Scientist: The target is a B12-binding domain-containing protein from Pseudomonadota: MASNVPRVVIATLGMDQHENGAIAVQRMLMESQMVTSYLGVLNTPGVVAAHAEEFEADVIGISCHSWEYLTLVPELIGLLQTRNFDCPVVIGGSIITPADAESMLAKGVDDVFDATASQDQIVNSIRDLVIRKRNA

The starting antibody Fv is: VH: QVQLQESGPGLVKPSQTLSLTCTVSGDSNSIDWYNWIRQPPGKGLEYIGYIFSDGITSYNPSLKSRVTISRDTSKNQFSLKLSSVTAADTAVYYCASLKNDYWGQGTLVTVSS VL: DVVMTQTPLSLPVTLGQPASISCKSSQSLGEGGSFQGLNWFQQRPGQSPKRLISLVSYRDSGVPDRFSGSGSGTDFTLKISRVEAEDVGVYYCWQLLKPQITFGQGTKLEIK

Backbone model:
């Protein structure tokens, strides 16, 4: 039986080493009564997928500060599907353009945040996705 | 400029496979999202499916059992196959790159004995 | 499937007057995200569709500023502040979240 507390994995993928946005999001989620697991930087999609399953994540958040996210996020989603671990994926970062956000949504990303996203926007989106995941 | 052009038979018999090709020409290096959309005569748009350059596909659930979309990178083409057609599949078929707003002019395919 | 419902389906408008088209989705397209996957096409008579508004409110290239989009969650609106003769055609909302892209039924805009 899953706990009542949302469980969120936060990571960056590939060669991206910019942590400040991810750490800020982790703090926001913890202040909003969520359990987080921050994997840091330089993760592969496989490492993130495996950890999310082991952690029993409700949502995976990827902090995007290099263009590698355009290939690595879809790879992560594919690996989650292969594992039969239906876990919503959200992405955020200042480099995300509207056109690329549209492509990511089409490929199965569940929500996208740019640099202007407020704490309430991020927290509410994640709460809604937790409900969706647990009711699936 | 990028141009998309549908090609294939305009008449297909019931129970056969509808097969269309979209040829992409011009400065197409930025095209990575390839779509098929249809419009029955006098009716609204219906999405069929897509393929991305990396091979990711998605299909309209109501058509999924009958649809295959594929790419031939060497010919700069992508294709639609729709099996077991009926009169309900009569429509104008468009190929499109939705990200860049490039559309073919559309091709009418009639399903008739 | 996400069902997109447009109202009205037929929209006769006097030239120079405003027009408004509603699009309602059967499930939320995102409540908190910066980019919601709700777009609008315009299809003029006899032409292929073209992009009009992307991601709720972004006007696509070449689209006049009399067109605007708004909304969130399940309720979205396309507005034309002053209808011109060239605006005649059918307007479709469409969404691009999994499992599939789906279209509204279309709204036919005509000049009275």
């Amino acid at each position: 039986m899953a706990s009542n507390v949302p469980r969120v994995v936060i990571a960056t993928l590939g060669m991206d080493q910019h942590e400040n946005g991810a750490i800020a999001v982790q703090r926001m989620l913890m202040e909003s009564q969520m359990v987080t697991s921050y994997l840091g930087v330089l993760n592969t999609p496989g490492v993130v997928a495996a950890h999310a399953e082991e952690f029993e994540a409700d949502v995976i958040g990827i902090s995007c500060h290099s263009w590698e996210y355009l290939t690595l996020v879809p790879e992560l989603i594919g690996l989650l599907q292969t594992r039969n671990f239906d876990c919503p994926v959200v992405i955020g970062g200042s480099i995300i353009t509207p056109a690329d956000a549209e492509s990511m949504l089409a490929k199965g990303v569940d929500d996208v945040f740019d640099a202007t996203a407020s704490q309430d926007q991020i927290v509410n989106s994640i709460r809604d996705l937790v409900i969706r995941k647990r009711n699936a | 400029q990028v141009q998309l052009q549908e090609s294939g038979p305009g008449l297909v018999k019931p129970s056969q496979t509808l097969s269309l090709t979209c040829t992409v020409s011009g400065d197409s290096n930025s095209i990575d999202w390839y779509n098929w959309i249809r419009q029955p005569p006098g009716k609204g748009l219906e999405y069929i499916g897509y393929i991305f350059s990396d091979g990711i596909t998605s299909y309209n659930p109501s058509l999924k059992s009958r649809v295959t979309i594929s790419r031939d990178t060497s010919k700069n083409q992508f294709s639609l196959k729709l099996s077991s057609v009926t009169a309900a599949d009569t429509a104008v078929y468009y190929c499109a790159s939705l990200k860049n707003d490039y559309w073919g002019q559309g091709t009418l395919v009639t399903v008739s004995s | 499937d996400v069902v997109m419902t447009q109202t009205p389906l037929s929209l006769p408008v006097t030239l120079g007057q405003p027009a408004s088209i509603s699009c309602k989705s059967s499930q939320s397209l995102g409540e908190g995200g910066s980019f919601q996957g709700l777009n609008w096409f315009q299809q003029r008579p006899g032409q292929s569709p073209k992009r009009l508004i992307s991601l709720v409110s972004y006007r696509d290239s070449g689209v006049p500023d009399r067109f605007s989009g708004s909304g969130s969650g399940t309720d979205f609106t396309l507005k034309i502040s002053r209808v011109e003769a060239e605006d005649v055609g059918v307007y479709y909302c469409w969404q691009l979240l999994k499992p599939q892209i789906t279209f509204g039924q279309g709204t036919k805009l005509e000049i009275k």

Colleague: Every structure and outcome here is a computed prediction, not an experimental measurement.

Scientist: Numbering each chain sequentially, with H: for heavy, L: for light and no prefix for the target, what does H:Trp33 to Leu in CDR-H1 do?

Colleague: Computed binding goes down sharply. The tryptophan rests against Glu102 and Ala106 on a target helix, and the variant has no reliable placement. Leucine is probably too small to cover that surface.

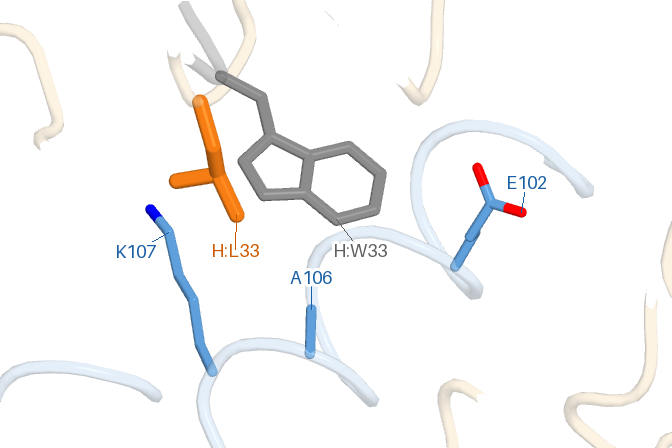
H:Trp33 to Leu, overlaid on the earlier pose near Glu102, Ala106 and Lys107, with the old side chain gray, the new orange and target residues blue. Dashes in these pictures mark polar contacts in a single prediction; the text goes by what most predictions agree on, which may be fewer bonds.

Scientist: What about L:Gly33 to Phe with L:Phe35 to Leu, in CDR-L1?

Colleague: The modelled interaction gets much weaker. The glycine's backbone hydrogen-bonds to Asp111, while L:Phe35 sits against Pro98, Ala101, Val112 and Asp114. The variant cannot be placed confidently, and either added bulk or the lost ring could be responsible.

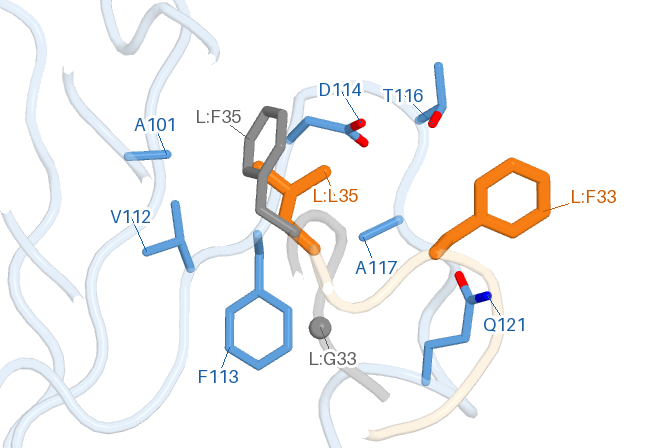
L:Gly33 to Phe and L:Phe35 to Leu, near Ala101, Val112, Phe113 and Asp114.

Scientist: And L:Asn39 to Arg, in the same loop?

Colleague: Computed binding goes down. A hydrogen bond to Glu102 becomes a salt bridge, but Glu102 loses its bridge to framework residue L:Arg51 and its packing with H:Trp33 and L:Leu96. The new arginine seems to displace existing partners.

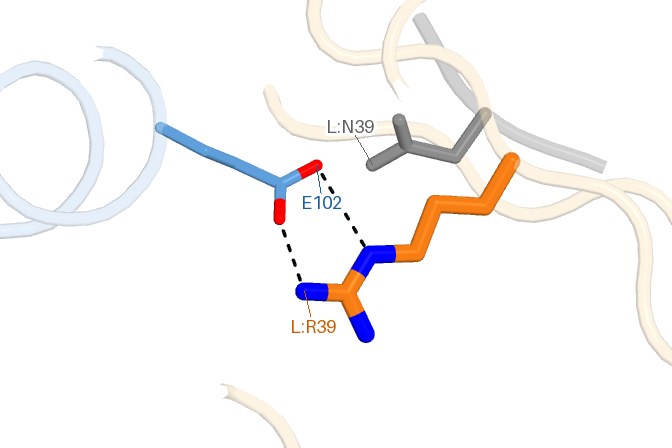
L:Asn39 to Arg, beside Glu102.

Scientist: How does H:Asp54 to Gln in CDR-H2 fare with L:Phe35 to Lys?

Colleague: Computed binding goes far down, and no clear pose emerges. One swap removes a salt bridge to Lys107, and the other puts a charge into a largely nonpolar patch. Either could be costly.

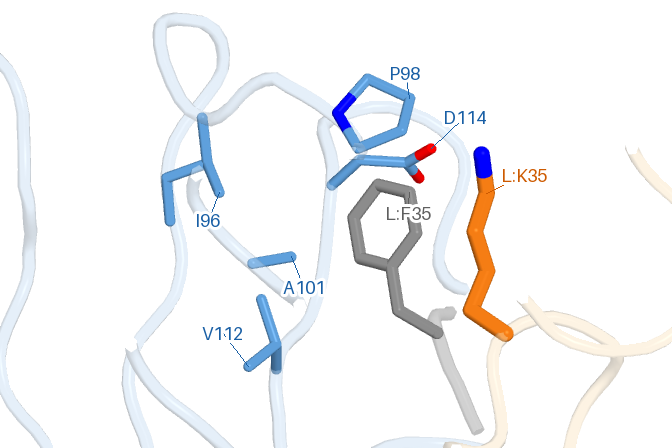
L:Phe35 to Lys, overlaid on the earlier pose near Ile96, Pro98, Ala101 and Val112.

Scientist: What happens with L:Gln36 to Asp, in CDR-L1?

Colleague: The modelled interaction gets far weaker. The glutamine only grazes Leu105, and the variant has no dependable pose, so the contacts don't explain a loss this large.

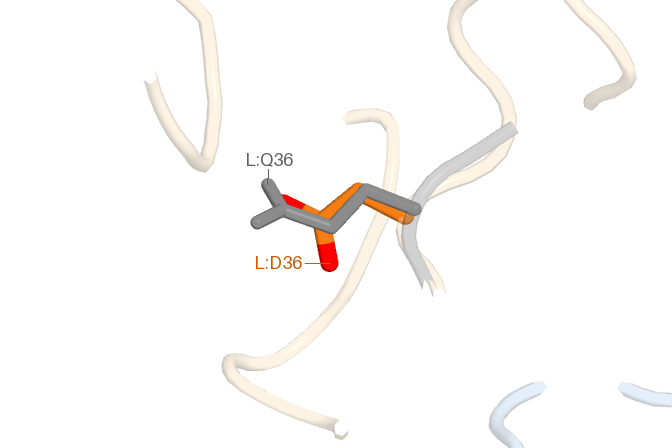
A close-up of L:Gln36 to Asp.

Scientist: Staying in that loop, what of L:Gly32 to Pro with L:Ser34 to Thr?

Colleague: Computed binding goes up, and this becomes the incumbent. Proline loses glycine's backbone hydrogen bond to Gln121 and just brushes it. Threonine gives up serine's hydrogen bonds to Val112 and Asp114 and lies against Asp111 and Phe113.

Their neighbours take over: L:Gly33 leaves Asp111 to bond backbone to backbone with Asp114, and L:Phe35 forms the same kind of bond with Val112 while reaching Phe113. The loop's pairing appears to shift by one residue, though neither swap can be credited alone.

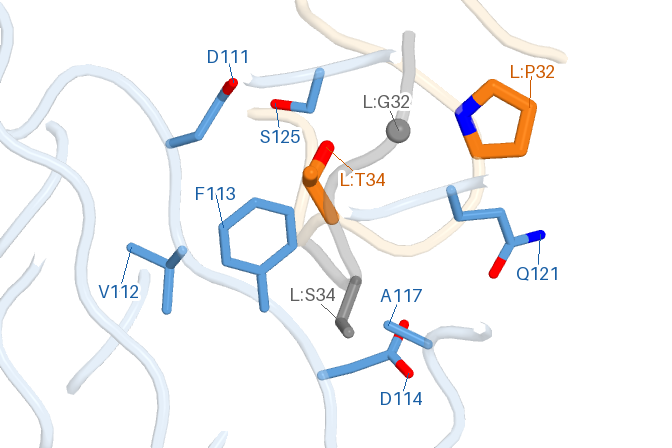
L:Gly32 to Pro and L:Ser34 to Thr, near Asp111, Val112, Phe113, Asp114 and Gln121.

Scientist: From there, what about L:Pro32 to Asn with L:Leu55 to Glu in CDR-L2?

Colleague: That makes the modelled interaction much weaker, with no trustworthy pose. The proline lightly touches Gln121, and the leucine meets Pro98 and Glu102. Glutamate may be repelled by Glu102, or losing proline may loosen CDR-L1.

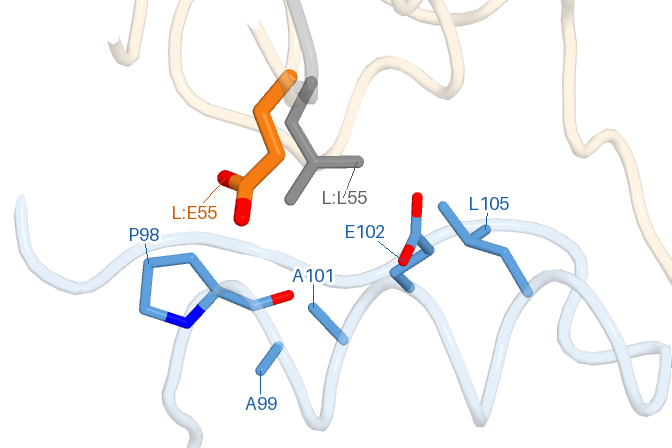
L:Leu55 to Glu, overlaid on the earlier pose near Pro98, Ala101 and Glu102.

Scientist: What does H:Trp33 to Lys give?

Colleague: Computed binding goes down steeply. Lysine could in principle pair with Glu102, but no reliable pose replaces the ring's packing on Glu102 and Ala106. Together with the leucine round, this suggests the site needs a broad, flat side chain.

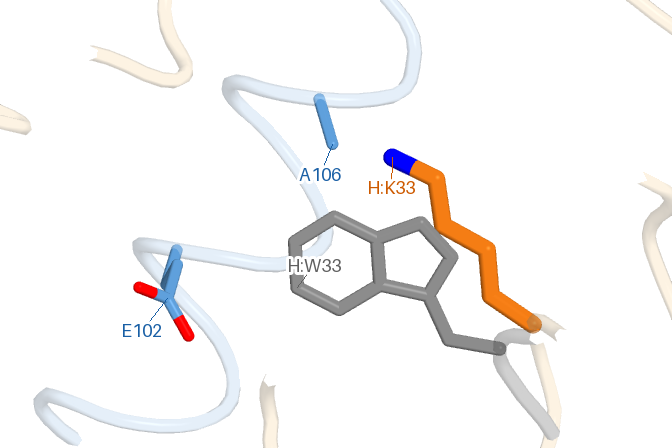
H:Trp33 to Lys, overlaid on the earlier pose near Glu102 and Ala106.

Scientist: And L:Glu31 to Ser, in CDR-L1?

Colleague: The modelled interaction gets stronger, so the swap is kept. Glutamate lies against Ser125 but also near the negatively charged Asp128. Serine only skims Ser125, and L:Pro32 now settles against Gln121. Relief of charge repulsion is the likely benefit.

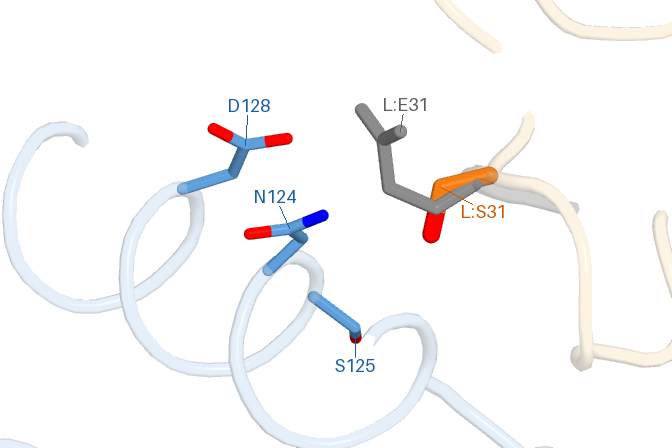
L:Glu31 to Ser, near Asn124, Ser125 and Asp128.

Scientist: How about L:Ser31 to Thr with L:Leu96 to Tyr in CDR-L3?

Colleague: Computed binding goes down a long way. Threonine adds faint contact with Gln121 and Asp128 to that with Ser125. Tyrosine keeps leucine's packing against Glu102, Leu105 and Ala106 and adds a hydrogen bond to Glu102. These contacts don't account for the drop, though crowding is possible.

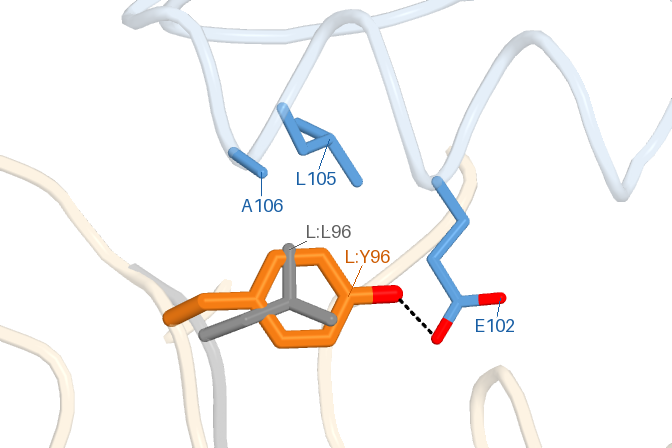
L:Leu96 to Tyr, near Glu102, Leu105 and Ala106.

Scientist: What comes of L:Lys98 to Asn, also in CDR-L3?

Colleague: The modelled interaction gets weaker. Both residues touch Gly108, but only lysine hydrogen-bonds to its backbone and forms a salt bridge with Asp110. Its reach and positive charge probably suit this acidic target loop.

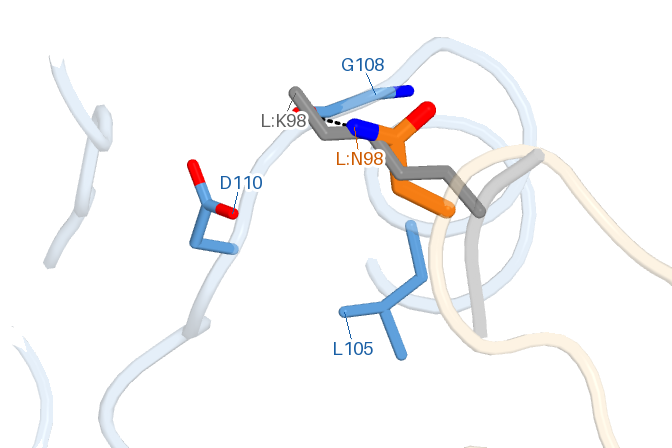
L:Lys98 to Asn, near Leu105, Gly108 and Asp110.

Scientist: And a round pairing H:Ile56 to Met in CDR-H2 with L:Gly33 to Trp?

Colleague: Computed binding goes down heavily. Methionine, like isoleucine, lies against Lys107. Tryptophan keeps the backbone bond to Asp114, adds packing with Phe113, Ala117 and Gln121, and hydrogen-bonds to Gln121 and Ser125. L:Thr34 gains Val112, while L:Pro32 loses Gln121. The contacts offer no clear cause, and the extra ones may come with strain.

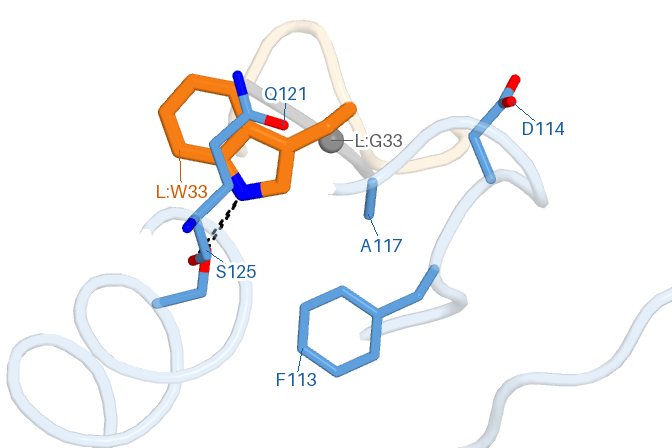
L:Gly33 to Trp, near Phe113, Asp114, Ala117, Gln121 and Ser125.

Scientist: What does H:Ile56 to Gln do on its own?

Colleague: The modelled interaction gets much weaker. Glutamine makes no lasting target contact, H:Asp54 loses its salt bridge to Lys107, and L:Lys98 loses its hydrogen bond to Gly108. Isoleucine's nonpolar side chain may hold the hydrocarbon stem of Lys107 in place for that bridge.

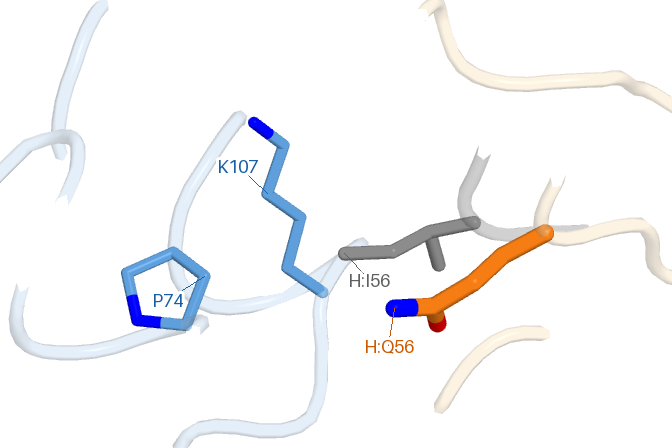
H:Ile56 to Gln, near Pro74 and Lys107.

Scientist: What about L:Leu97 to Lys with L:Pro99 to Arg, in CDR-L3?

Colleague: Computed binding goes up, and both swaps join the incumbent. Neither old residue has a steady target contact at this stage. L:Lys97 forms a salt bridge with Asp111, although it lies near the positive Arg132. L:Arg99 rests along Ala106, Lys107 and Gly108 and bonds backbone to backbone with Leu105.

L:Lys98 also gains a bridge to Asp86 and packing with Asp110, but loses its hydrogen bond to Gly108, as L:Asn39 does with Glu102. The gain could come from matching charges, from the backbone NH that proline lacks, or both.

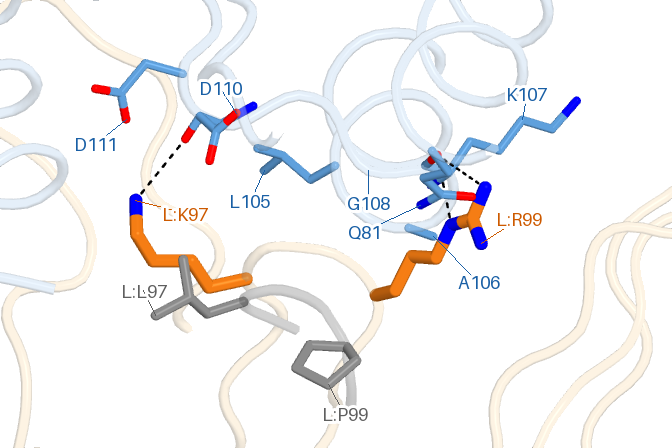
L:Leu97 to Lys and L:Pro99 to Arg, near Leu105, Ala106, Lys107, Gly108 and Asp111.

Scientist: And H:Phe52 to Trp in CDR-H2 with L:Gly33 to Ala?

Colleague: The modelled interaction gets weaker. Either ring covers Ser103, Ala106 and Lys107. Alanine keeps the Asp114 bond and adds contact with Phe113 and Gln121, and L:Ser31 gains a hydrogen bond to Ser125. However, H:Lys99 loses its salt bridge to Asp100, H:Tyr50 its packing with Ala106, and L:Pro32 its packing with Gln121. Either larger residue might nudge its neighbours away.

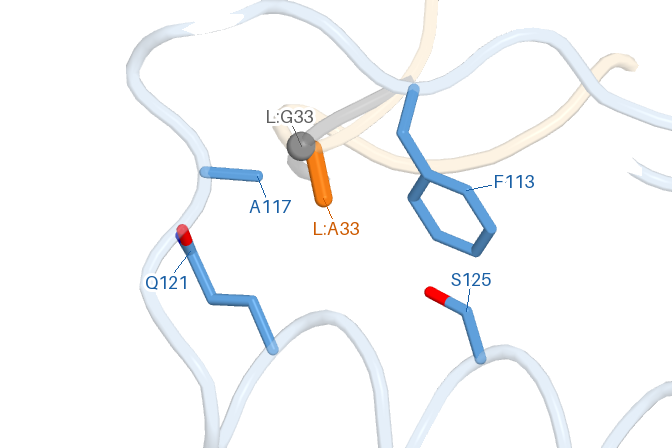
L:Gly33 to Ala, near Phe113, Ala117, Gln121 and Ser125.

Scientist: Which design comes out best overall?

Colleague: The one carrying L:Glu31 to Ser, L:Gly32 to Pro, L:Ser34 to Thr, L:Leu97 to Lys and L:Pro99 to Arg. Its modelled interaction is far stronger than the starting design's, and its interface is confidently predicted.

Its sequence is: VH: QVQLQESGPGLVKPSQTLSLTCTVSGDSNSIDWYNWIRQPPGKGLEYIGYIFSDGITSYNPSLKSRVTISRDTSKNQFSLKLSSVTAADTAVYYCASLKNDYWGQGTLVTVSS VL: DVVMTQTPLSLPVTLGQPASISCKSSQSLGSPGTFQGLNWFQQRPGQSPKRLISLVSYRDSGVPDRFSGSGSGTDFTLKISRVEAEDVGVYYCWQLKKRQITFGQGTKLEIK

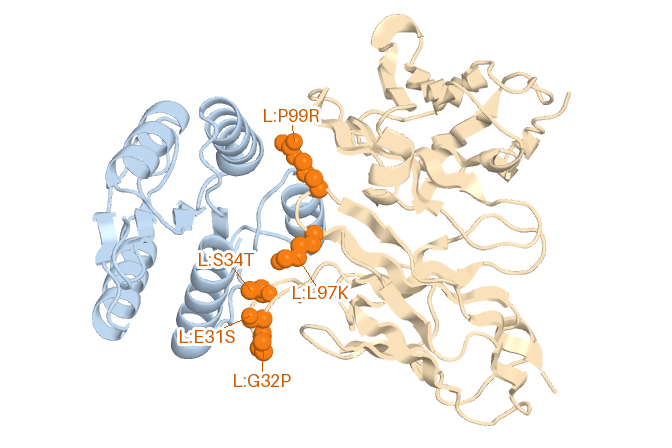
The whole final complex, with the target pale blue, the binder pale orange and side chains changed from the start as orange spheres.

Scientist: So what does this target want from a binder?

Colleague: The predictions favor aromatic and nonpolar cover on the helix around Glu102 and Ala106, from H:Trp33, H:Tyr50, H:Phe52, H:Ile56 and L:Leu96, with L:Phe35 against Pro98, Ala101 and Val112. They favor opposite charges around that core: H:Asp54 for Lys107, H:Lys99 for Asp100, L:Arg51 for Glu102, and L:Lys97 and L:Lys98 for Asp111, Asp110 and Asp86. They also favor backbone pairing, of L:Arg99 with Leu105 and of CDR-L1 with Val112 and Asp114, in a loop containing L:Pro32, L:Gly33 and L:Thr34.

They disfavor an acid near Asp128, where neutral L:Ser31 does better, as well as aspartate replacing L:Gln36, another arginine competing for Glu102, and losing the packing of H:Trp33 or H:Ile56. Enlarging L:Gly33 or replacing L:Phe35 also looks risky, though that evidence comes only from paired swaps.